Designing an antibody Fv against a Streptococcus cell wall protein

Target sequence: MNIPATGTFYFTRDTDIKKEPKEDLKPTFVFGKGDHVIYDKVLTADGRTWLSYMTMSGARRYVNIA

Starting Fv, numbered sequentially along each chain: VH: DVQLQESGPGLVKPSQSLSLTCTVTGYVYADIDRLNWIRQFPGNELEWMGYISLSGNTSYNPSLKSRISITRDTSKNQFFLQLNPVTTEDTATYYCARYGEGGGAKFYWGQGTLVTVSA VL: DIKMTQSPSLMSASPGEKVTMTCSASSSVSAVYWYQQKPRSSPKPWIYLASNLASGVPARFSGSGSGTSYSLTISSMEAEDAATYYCQQFTNSIITFGAGTKLEIK

Predicted starting complex, target first:
């Protein structure tokens, strides 16, 4: 499945937010079902597909979408 | 410093509308930022009423869904609660609370405002 | 709708005692938070995402748990820890609070 390199993603389930693209890392926050994120990077890491975005404060964050 | 301050009438009559304003001051960063209304009843029970996110998405307590509206004015760092109609059972201390990504520095509650619903 | 059951509703501890209180969810939840509240004050963020201490919270506090079972522990009770502690869950963009555990100093 092709995921645009940048765009808006709408969450269909609660999704943990992480500082690195690693599944076993403790989350920093949680997107709720129905939230969206404007992401600027897609990557494969830790056997998963991740979206990545910059927070308003300039920190990079990762969410596992697959 | 981030501060939240609730304002509005302290006394409302049954069957009327309760309208409150939360004013946020200070510097706030997050792509996920939930601005919540929470109330505490005279018996100390806490009830989450709803939130509005930075993107404008709302989520409401199902028990209040037919009576509640949460909106915001981002240019003034304000968000608003409307509860209509009210009964005496809506008497409570109303808090606005901001939850954002990060530790306790991004979790803020206002001081609360008592709203009494009485004829 | 997820119900959060806190236990016990009331407890007391002597200075220096280890304190543990629990919060049980009716089904698995996505995030759990704890708040400390003293009389005539707003609730204060205490623990976020089950196990992280909020800013300014003494290191004697800890939180743990996953799924449906969560706990708050004080390794050594101090008089200033007397307060009511509330747990809160976040799941499917819905928030609910427990009824609280009132902790008193003996």
């Amino acid at each position: 499945m092709n995921i645009p390199a940048t765009g808006t993603f709408y969450f269909t389930r609660d999704t943990d937010i992480k500082k690195e693209p690693k599944e076993d890392l403790k989350p920093t926050f949680v997107f709720g079902k129905g939230d969206h994120v404007i992401y600027d990077k897609v990557l494969t890491a830790d056997g998963r597909t991740w979206l990545s975005y910059m927070t308003m404060s300039g920190a990079r964050r990762y969410v596992n979408i697959a | 410093d981030v501060q939240l301050q609730e304002s509005g009438p302290g006394l409302v009559k049954p069957s009327q509308s309760l309208s409150l304003t939360c004013t946020v001051t200070g510097y706030v960063y997050a792509d996920i930022d939930r601005l919540n209304w929470i109330r505490q009843f005279p018996g100390n029970e806490l009830e989450w009423m709803g939130y509005i996110s930075l993107s404008g998405n709302t989520s409401y307590n199902p028990s209040l869904k037919s009576r509640i509206s949460i909106t915001r004015d981002t240019s003034k760092n304000q968000f608003f609660l409307q509860l209509n109609p009210v009964t005496t059972e809506d008497t409570a201390t109303y808090y606005c609370a901001r939850y954002g990504e990060g530790g306790g520095a991004k979790f803020y509650w206002g001081q609360g405002t008592l709203v009494t619903v009485s004829a | 709708d997820i119900k959060m059951t806190q236990s016990p509703s009331l407890m007391s501890a002597s200075p220096g005692e280890k304190v543990t209180m629990t919060c049980s969810a009716s089904s698995s939840v996505s995030a759990v938070y704890w708040y400390q509240q003293k009389p005539r004050s707003s609730p204060k963020p205490w623990i976020y995402l089950a196990s992280n201490l909020a800013s300014g919270v003494p290191a004697r506090f800890s939180g743990s748990g996953s799924g449906t079972s969560y706990s708050l522990t004080i390794s050594s009770m101090e008089a200033e820890d007397a307060a009511t502690y509330y747990c809160q869950q976040f799941t499917n963009s819905i928030i609910t609070f427990g009824a609280g555990t009132k902790l008193e100093i003996k």

All structures and binding effects described here are computed predictions rather than experimental measurements.

Q: What does the heavy-chain replacement H:G100A do?

A: It is predicted to be advantageous. In CDR-H3, H:Ala100 only grazes the target's Phe29, as glycine did, but H:Ala105 and H:Phe107 now pack against that ring. (Residues without an H: or L: prefix belong to the target.) The methyl group may help indirectly by steadying a flexible loop. This variant becomes the parent sequence, on which the next is built.

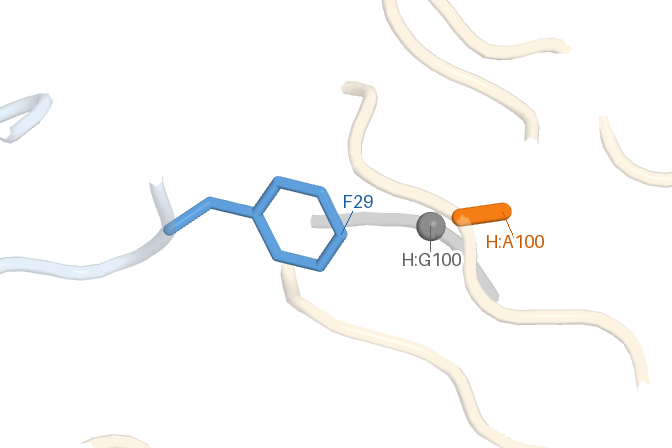
H:G100A beside Phe29, with the old side chain in gray, the new one in orange and target residues in blue. Here and below, any dashes link polar atoms that lie close in one sampled model; the discussion ignores those that don't recur across predictions.

Q: How does H:G102D, in the same loop, fare?

A: Predicted affinity falls. The backbone of H:Gly102 hydrogen-bonds to Thr55 and Ser57, whereas aspartate keeps only a bond to Ser57. The lost bonding may explain the cost, and the parent stays unchanged.

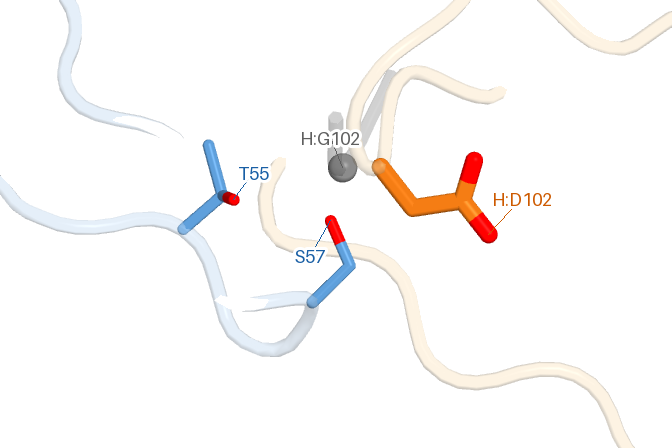
H:G102D near Thr55 and Ser57.

Q: What about H:L35F/H:G102D?

A: Predicted binding is much weaker, and the variant is dropped. H:Asp102 hardly reaches Ser57, H:Asp31 loses Thr55 and Met56, and H:Phe107 leaves Phe29, though a few contacts form elsewhere. Position H:35 in CDR-H1 makes no lasting target contact with either side chain, so the bulkier ring may act by shifting the loops.

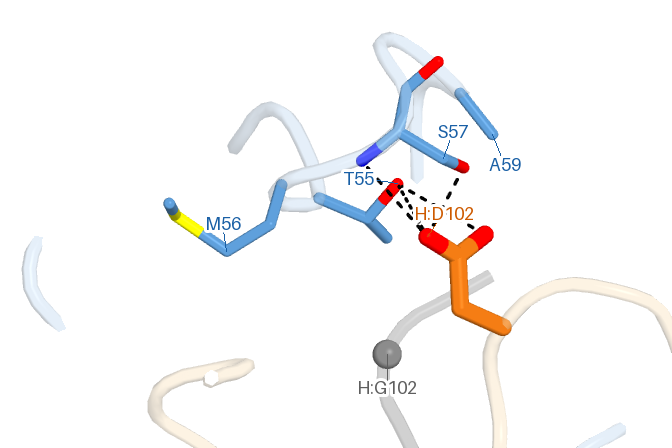
H:G102D with Thr55, Met56, Ser57 and Ala59.

Q: And H:G102D/L:N52T, which also alters the light chain?

A: The modelled interface improves. In CDR-L2, L:Asn52 only brushed Lys26 and Pro27, while threonine hydrogen-bonds to Lys26. H:Asp102 gives up glycine's backbone bonds, and L:Leu49 loses packing on Pro27 and Phe29. Since H:G102D alone was unfavorable, threonine is the likelier source of the gain. Both replacements enter the parent sequence.

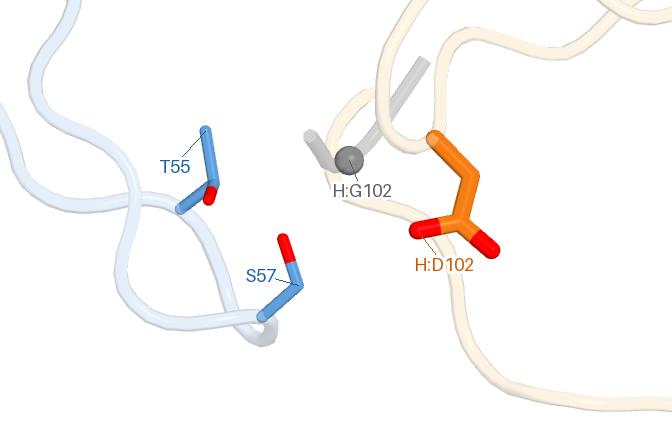
H:G102D alongside Thr55 and Ser57.

Q: What follows from H:R34K/H:N57R?

A: The pair is predicted to be severely damaging, with no reliable placement of the Fv, and is discarded. In the parent, H:Arg34 in CDR-H1 bonds to the Val30 backbone and forms a salt bridge with Asp35, while H:Asn57 in CDR-H2 skims Gly34. Lysine keeps the charge but may be unable to reach both partners as arginine's branched tip does.

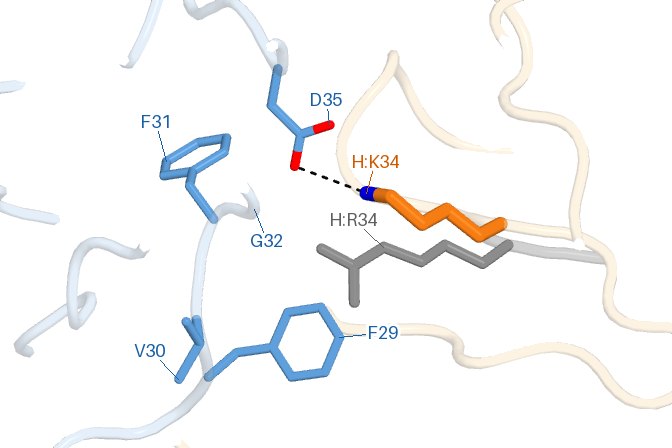
H:R34K among Phe29, Val30, Phe31, Gly32 and Asp35.

Q: How does H:G103E/L:S93Q compare with the parent?

A: Predicted affinity falls sharply and the binding position becomes uncertain, so neither is kept. H:Gly103 lay just within reach of Arg61, and L:Ser93 in CDR-L3 bonded to the Lys33 backbone. Glutamine may be too long for that bond, although the glutamate could also be responsible.

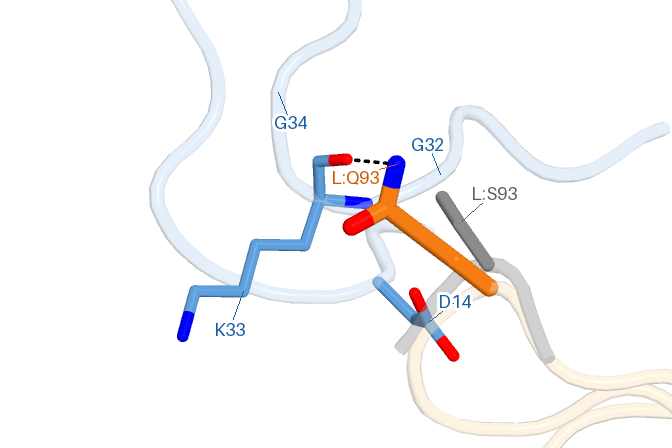
L:S93Q with Asp14, Gly32, Lys33 and Gly34.

Q: What is the effect of H:E101V/L:L49P?

A: The modelled interface deteriorates greatly, leaving no trustworthy arrangement, and the parent stands. H:Glu101 packed on Phe29 and paired with Arg61, and L:Leu49 rested on Thr28. Valine cannot form a salt bridge, and proline may distort CDR-L2; either could account for the loss.

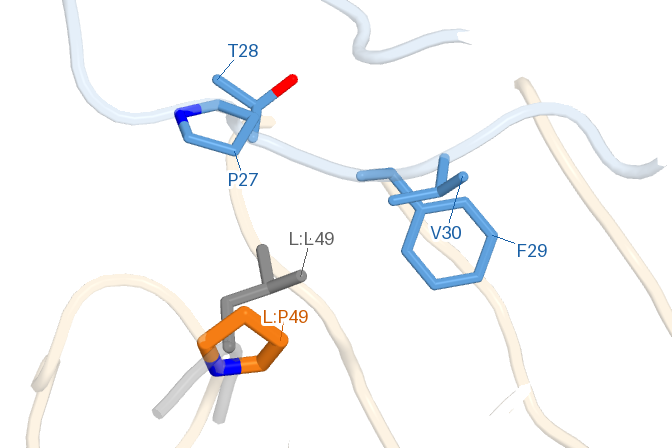
L:L49P overlaid on the parent's pose, with Pro27, Thr28, Phe29 and Val30.

Q: What happens with H:N57R/L:V32M?

A: This variant is predicted to boost binding and becomes the parent sequence. Where asparagine only skimmed Gly34, H:Arg57 packs against it, bonds to its backbone and forms a salt bridge with Asp35. L:Met32 in CDR-L1, like valine, has no steady target contact. The long, positive arginine is the plausible contributor, though the two effects are not separated. This also points to H:R34K as the problem in the earlier pair.

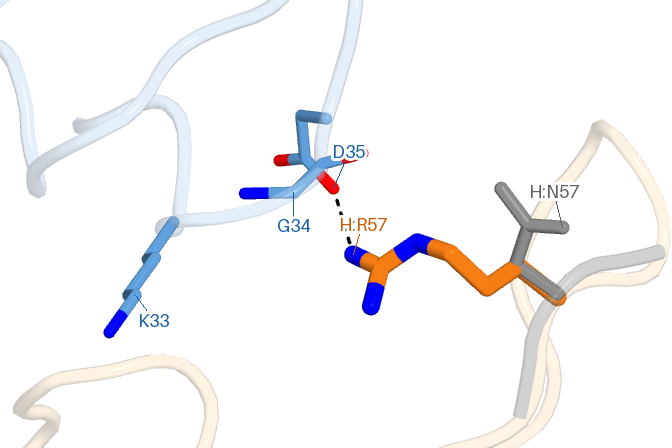
H:N57R beside Lys33, Gly34 and Asp35.

Q: Where does L:Y33V/L:F90Y lead?

A: Predicted binding is far weaker, with no dependable pose, and the pair is set aside. L:Tyr33 lightly touched Phe29, and L:Phe90 in CDR-L3 packed on Val30 and Gly32. An added hydroxyl may fit that nonpolar contact poorly, while valine removes an aromatic ring close by.

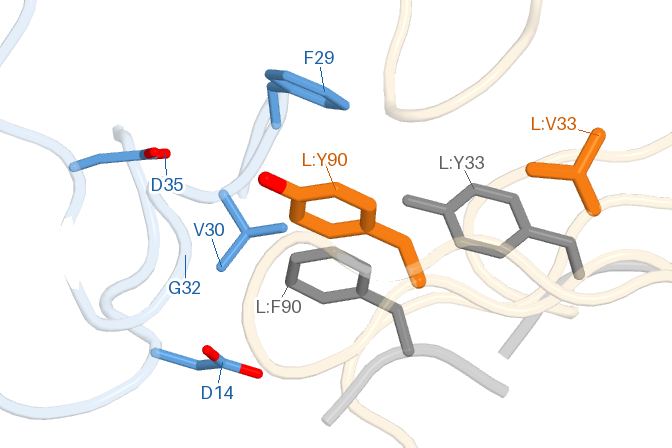
L:F90Y and L:Y33V with Asp14, Phe29, Val30, Gly32 and Asp35.

Q: What does L:L49I do?

A: It is predicted to diminish binding, so leucine stays. L:Leu49 packs on Thr28 and bonds through its backbone to Lys26; isoleucine trades both contacts for packing on Pro27. The two side chains are the same size, which suggests that shape matters here.

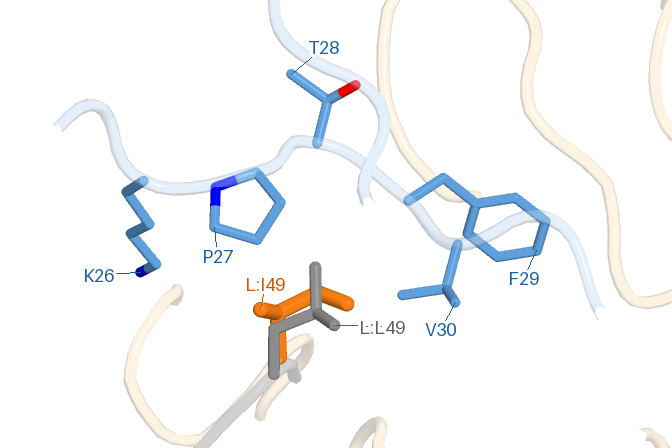
L:L49I with Lys26, Pro27, Thr28, Phe29 and Val30.

Q: How about L:S30L/L:L49Y?

A: A steep fall in affinity is predicted, the complex cannot be modelled with confidence, and the parent is retained. L:Ser30 in CDR-L1 packed against and hydrogen-bonded to Asp14, and leucine has no hydroxyl for that bond. Tyrosine may also be too large for the place L:Leu49 occupies on Thr28.

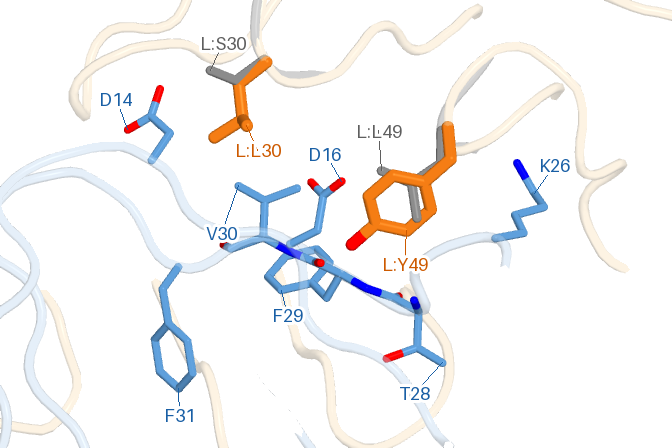
L:L49Y and L:S30L overlaid on the parent's pose, with Asp14, Asp16, Lys26 and Thr28 through Phe31.

Q: What comes of L:L49N/L:F90Y?

A: The pair is predicted to be highly damaging, gives no settled pose and is not adopted. It adds polarity where L:Leu49 met Thr28 and where L:Phe90 met Val30 and Gly32. L:F90Y has now appeared in two unfavorable variants, which makes it suspect, though it has not been tested alone.

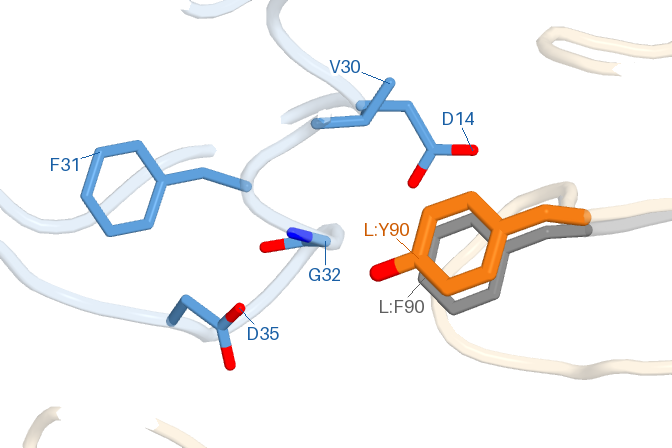
L:F90Y with Asp14, Val30, Phe31, Gly32 and Asp35.

Q: What does the model make of H:Y29R/L:S93D?

A: Predicted affinity drops heavily and the Fv's placement is unclear, so the parent remains. H:Tyr29 in CDR-H1 packed on Met56, and L:Ser93 bonded to the Lys33 backbone. Arginine removes a flat, largely nonpolar surface, and aspartate cannot donate a hydrogen bond as serine can. Either change might matter.

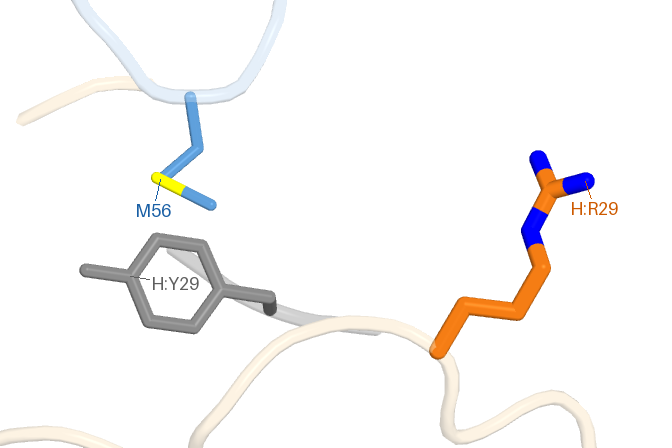
H:Y29R overlaid on the parent's pose, next to Met56.

Q: How does H:I32R/L:N92H turn out?

A: The modelled interface deteriorates markedly, and the variant is rejected. The Fv sits differently: H:Ile32 in CDR-H1 packed on Phe29 and Phe31, but arginine packs on and bonds to Ser57 instead. In CDR-L3, the backbone bond from L:Asn92 to Asp14 is gone, and histidine finds no steady partner. A charge probably suits the aromatic patch poorly, though the histidine may contribute.

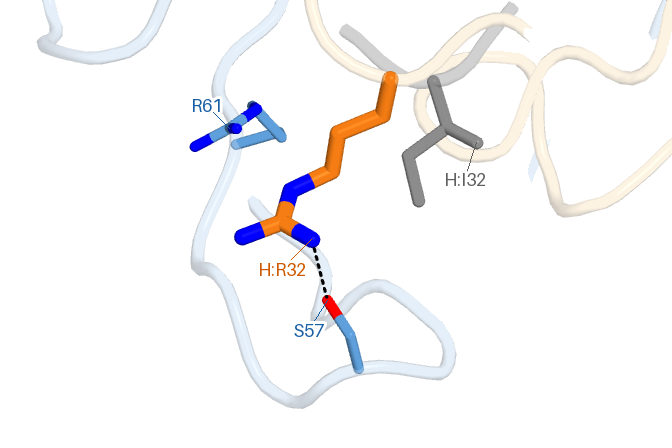
H:I32R with Ser57 and Arg61, the parent Fv overlaid on the variant's pose.

Q: What is the effect of H:G103N?

A: It is predicted to be tolerated, with essentially no change. Asparagine, like glycine, has only marginal contact with Arg61. This CDR-H3 position seems to have room for a modest side chain, but without a gain the parent keeps glycine.

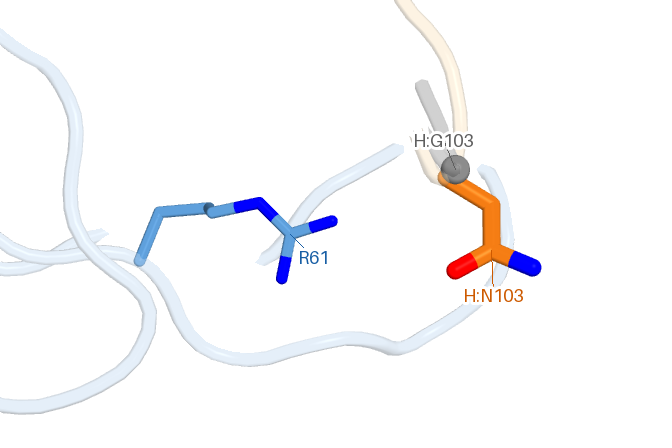
H:G103N near Arg61.

Q: What happens with H:R34F?

A: Predicted binding is much weaker, and arginine stays. Phenylalanine still packs on Phe29 and lies against Asp35, but loses both the salt bridge to Asp35 and the bond to the Val30 backbone. This single replacement suggests that packing cannot substitute for arginine's polar contacts.

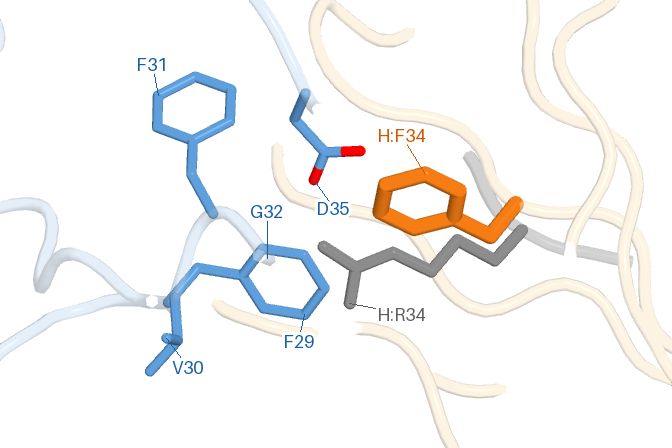
H:R34F among Phe29, Val30, Phe31, Gly32 and Asp35.

Q: And H:Y29F/H:D102S?

A: Predicted affinity stays about level, and the parent is kept. H:Phe29 packs on Met56 as tyrosine did, so the hydroxyl looks dispensable. H:Asp102, which in this parent bonds to Thr55 and Ser57, gives way to a serine that only brushes Met56 and Ser57. The salt bridges from H:Arg57 to Asp35 and from H:Glu101 to Arg61 also disappear. The contacts do not explain why these losses cost so little.

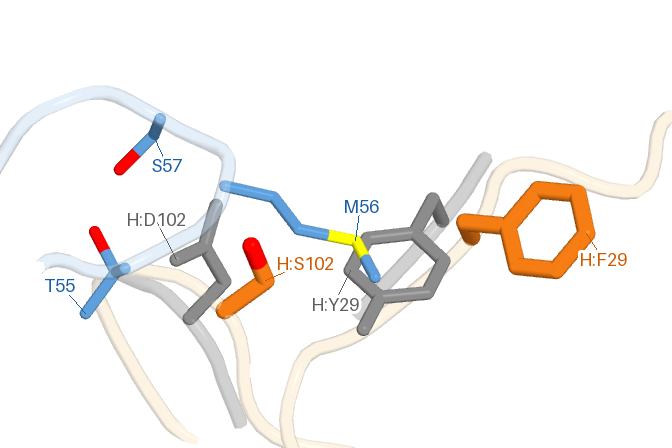
H:Y29F and H:D102S with Thr55, Met56 and Ser57.

Q: How does H:D102Y/L:S30N fare?

A: It is predicted to diminish binding greatly, with no credible pose, and is not kept. H:Asp102 bonded to Thr55 and Ser57, and L:Ser30 to Asp14. Tyrosine may crowd the first site, or asparagine may miss serine's geometry at the second.

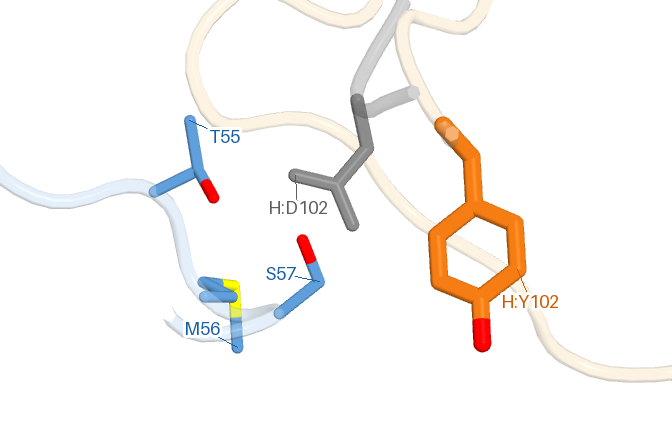
H:D102Y with Thr55, Met56 and Ser57.

The best design overall carries H:G100A/H:G102D/L:N52T/H:N57R/L:V32M. Its predicted binding is far stronger than that of the starting Fv, and its modelled interface is moderately confident.

Final sequence: VH: DVQLQESGPGLVKPSQSLSLTCTVTGYVYADIDRLNWIRQFPGNELEWMGYISLSGRTSYNPSLKSRISITRDTSKNQFFLQLNPVTTEDTATYYCARYAEDGGAKFYWGQGTLVTVSA VL: DIKMTQSPSLMSASPGEKVTMTCSASSSVSAMYWYQQKPRSSPKPWIYLASTLASGVPARFSGSGSGTSYSLTISSMEAEDAATYYCQQFTNSIITFGAGTKLEIK

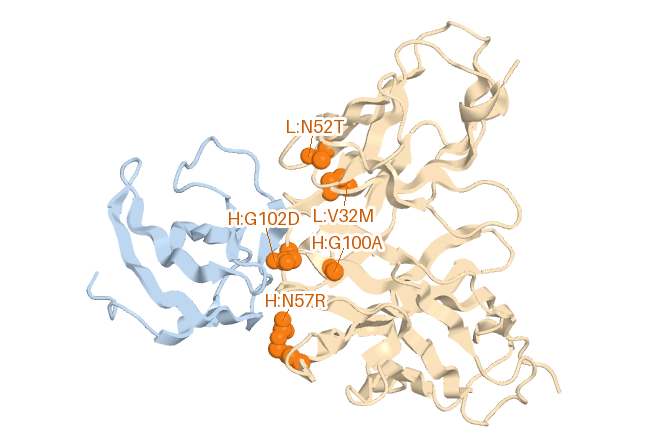
The whole final complex, with the target in pale blue, the Fv in pale orange and side chains that differ from the start as orange spheres.

For this target, the predictions favor nonpolar cover over the strand from Thr28 to Phe31. H:Ile32, H:Ala105 and H:Phe107 surround Phe29, apparently helped by H:Ala100, while L:Leu49 rests on Thr28 and L:Phe90 on Val30. An aromatic ring at H:29 suits Met56.

Around this core, they favor complementary charges and short polar groups. Arginines at H:34 and H:57 meet Asp35 and the nearby backbone, and H:Glu101 faces Arg61. Small hydroxyl side chains at L:30, L:52 and L:93 bond to Asp14, Lys26 and the Lys33 backbone. Position H:102 accepts glycine, aspartate or serine depending on context, and H:103 accepts asparagine.

The clearest changes to avoid are replacing H:Arg34 and reshaping L:Leu49. Evidence from paired replacements also cautions against charge at H:29 or H:32, a hydroxyl at L:90, loss of the acid at H:101, and added bulk at H:35, H:102, L:30 or L:93.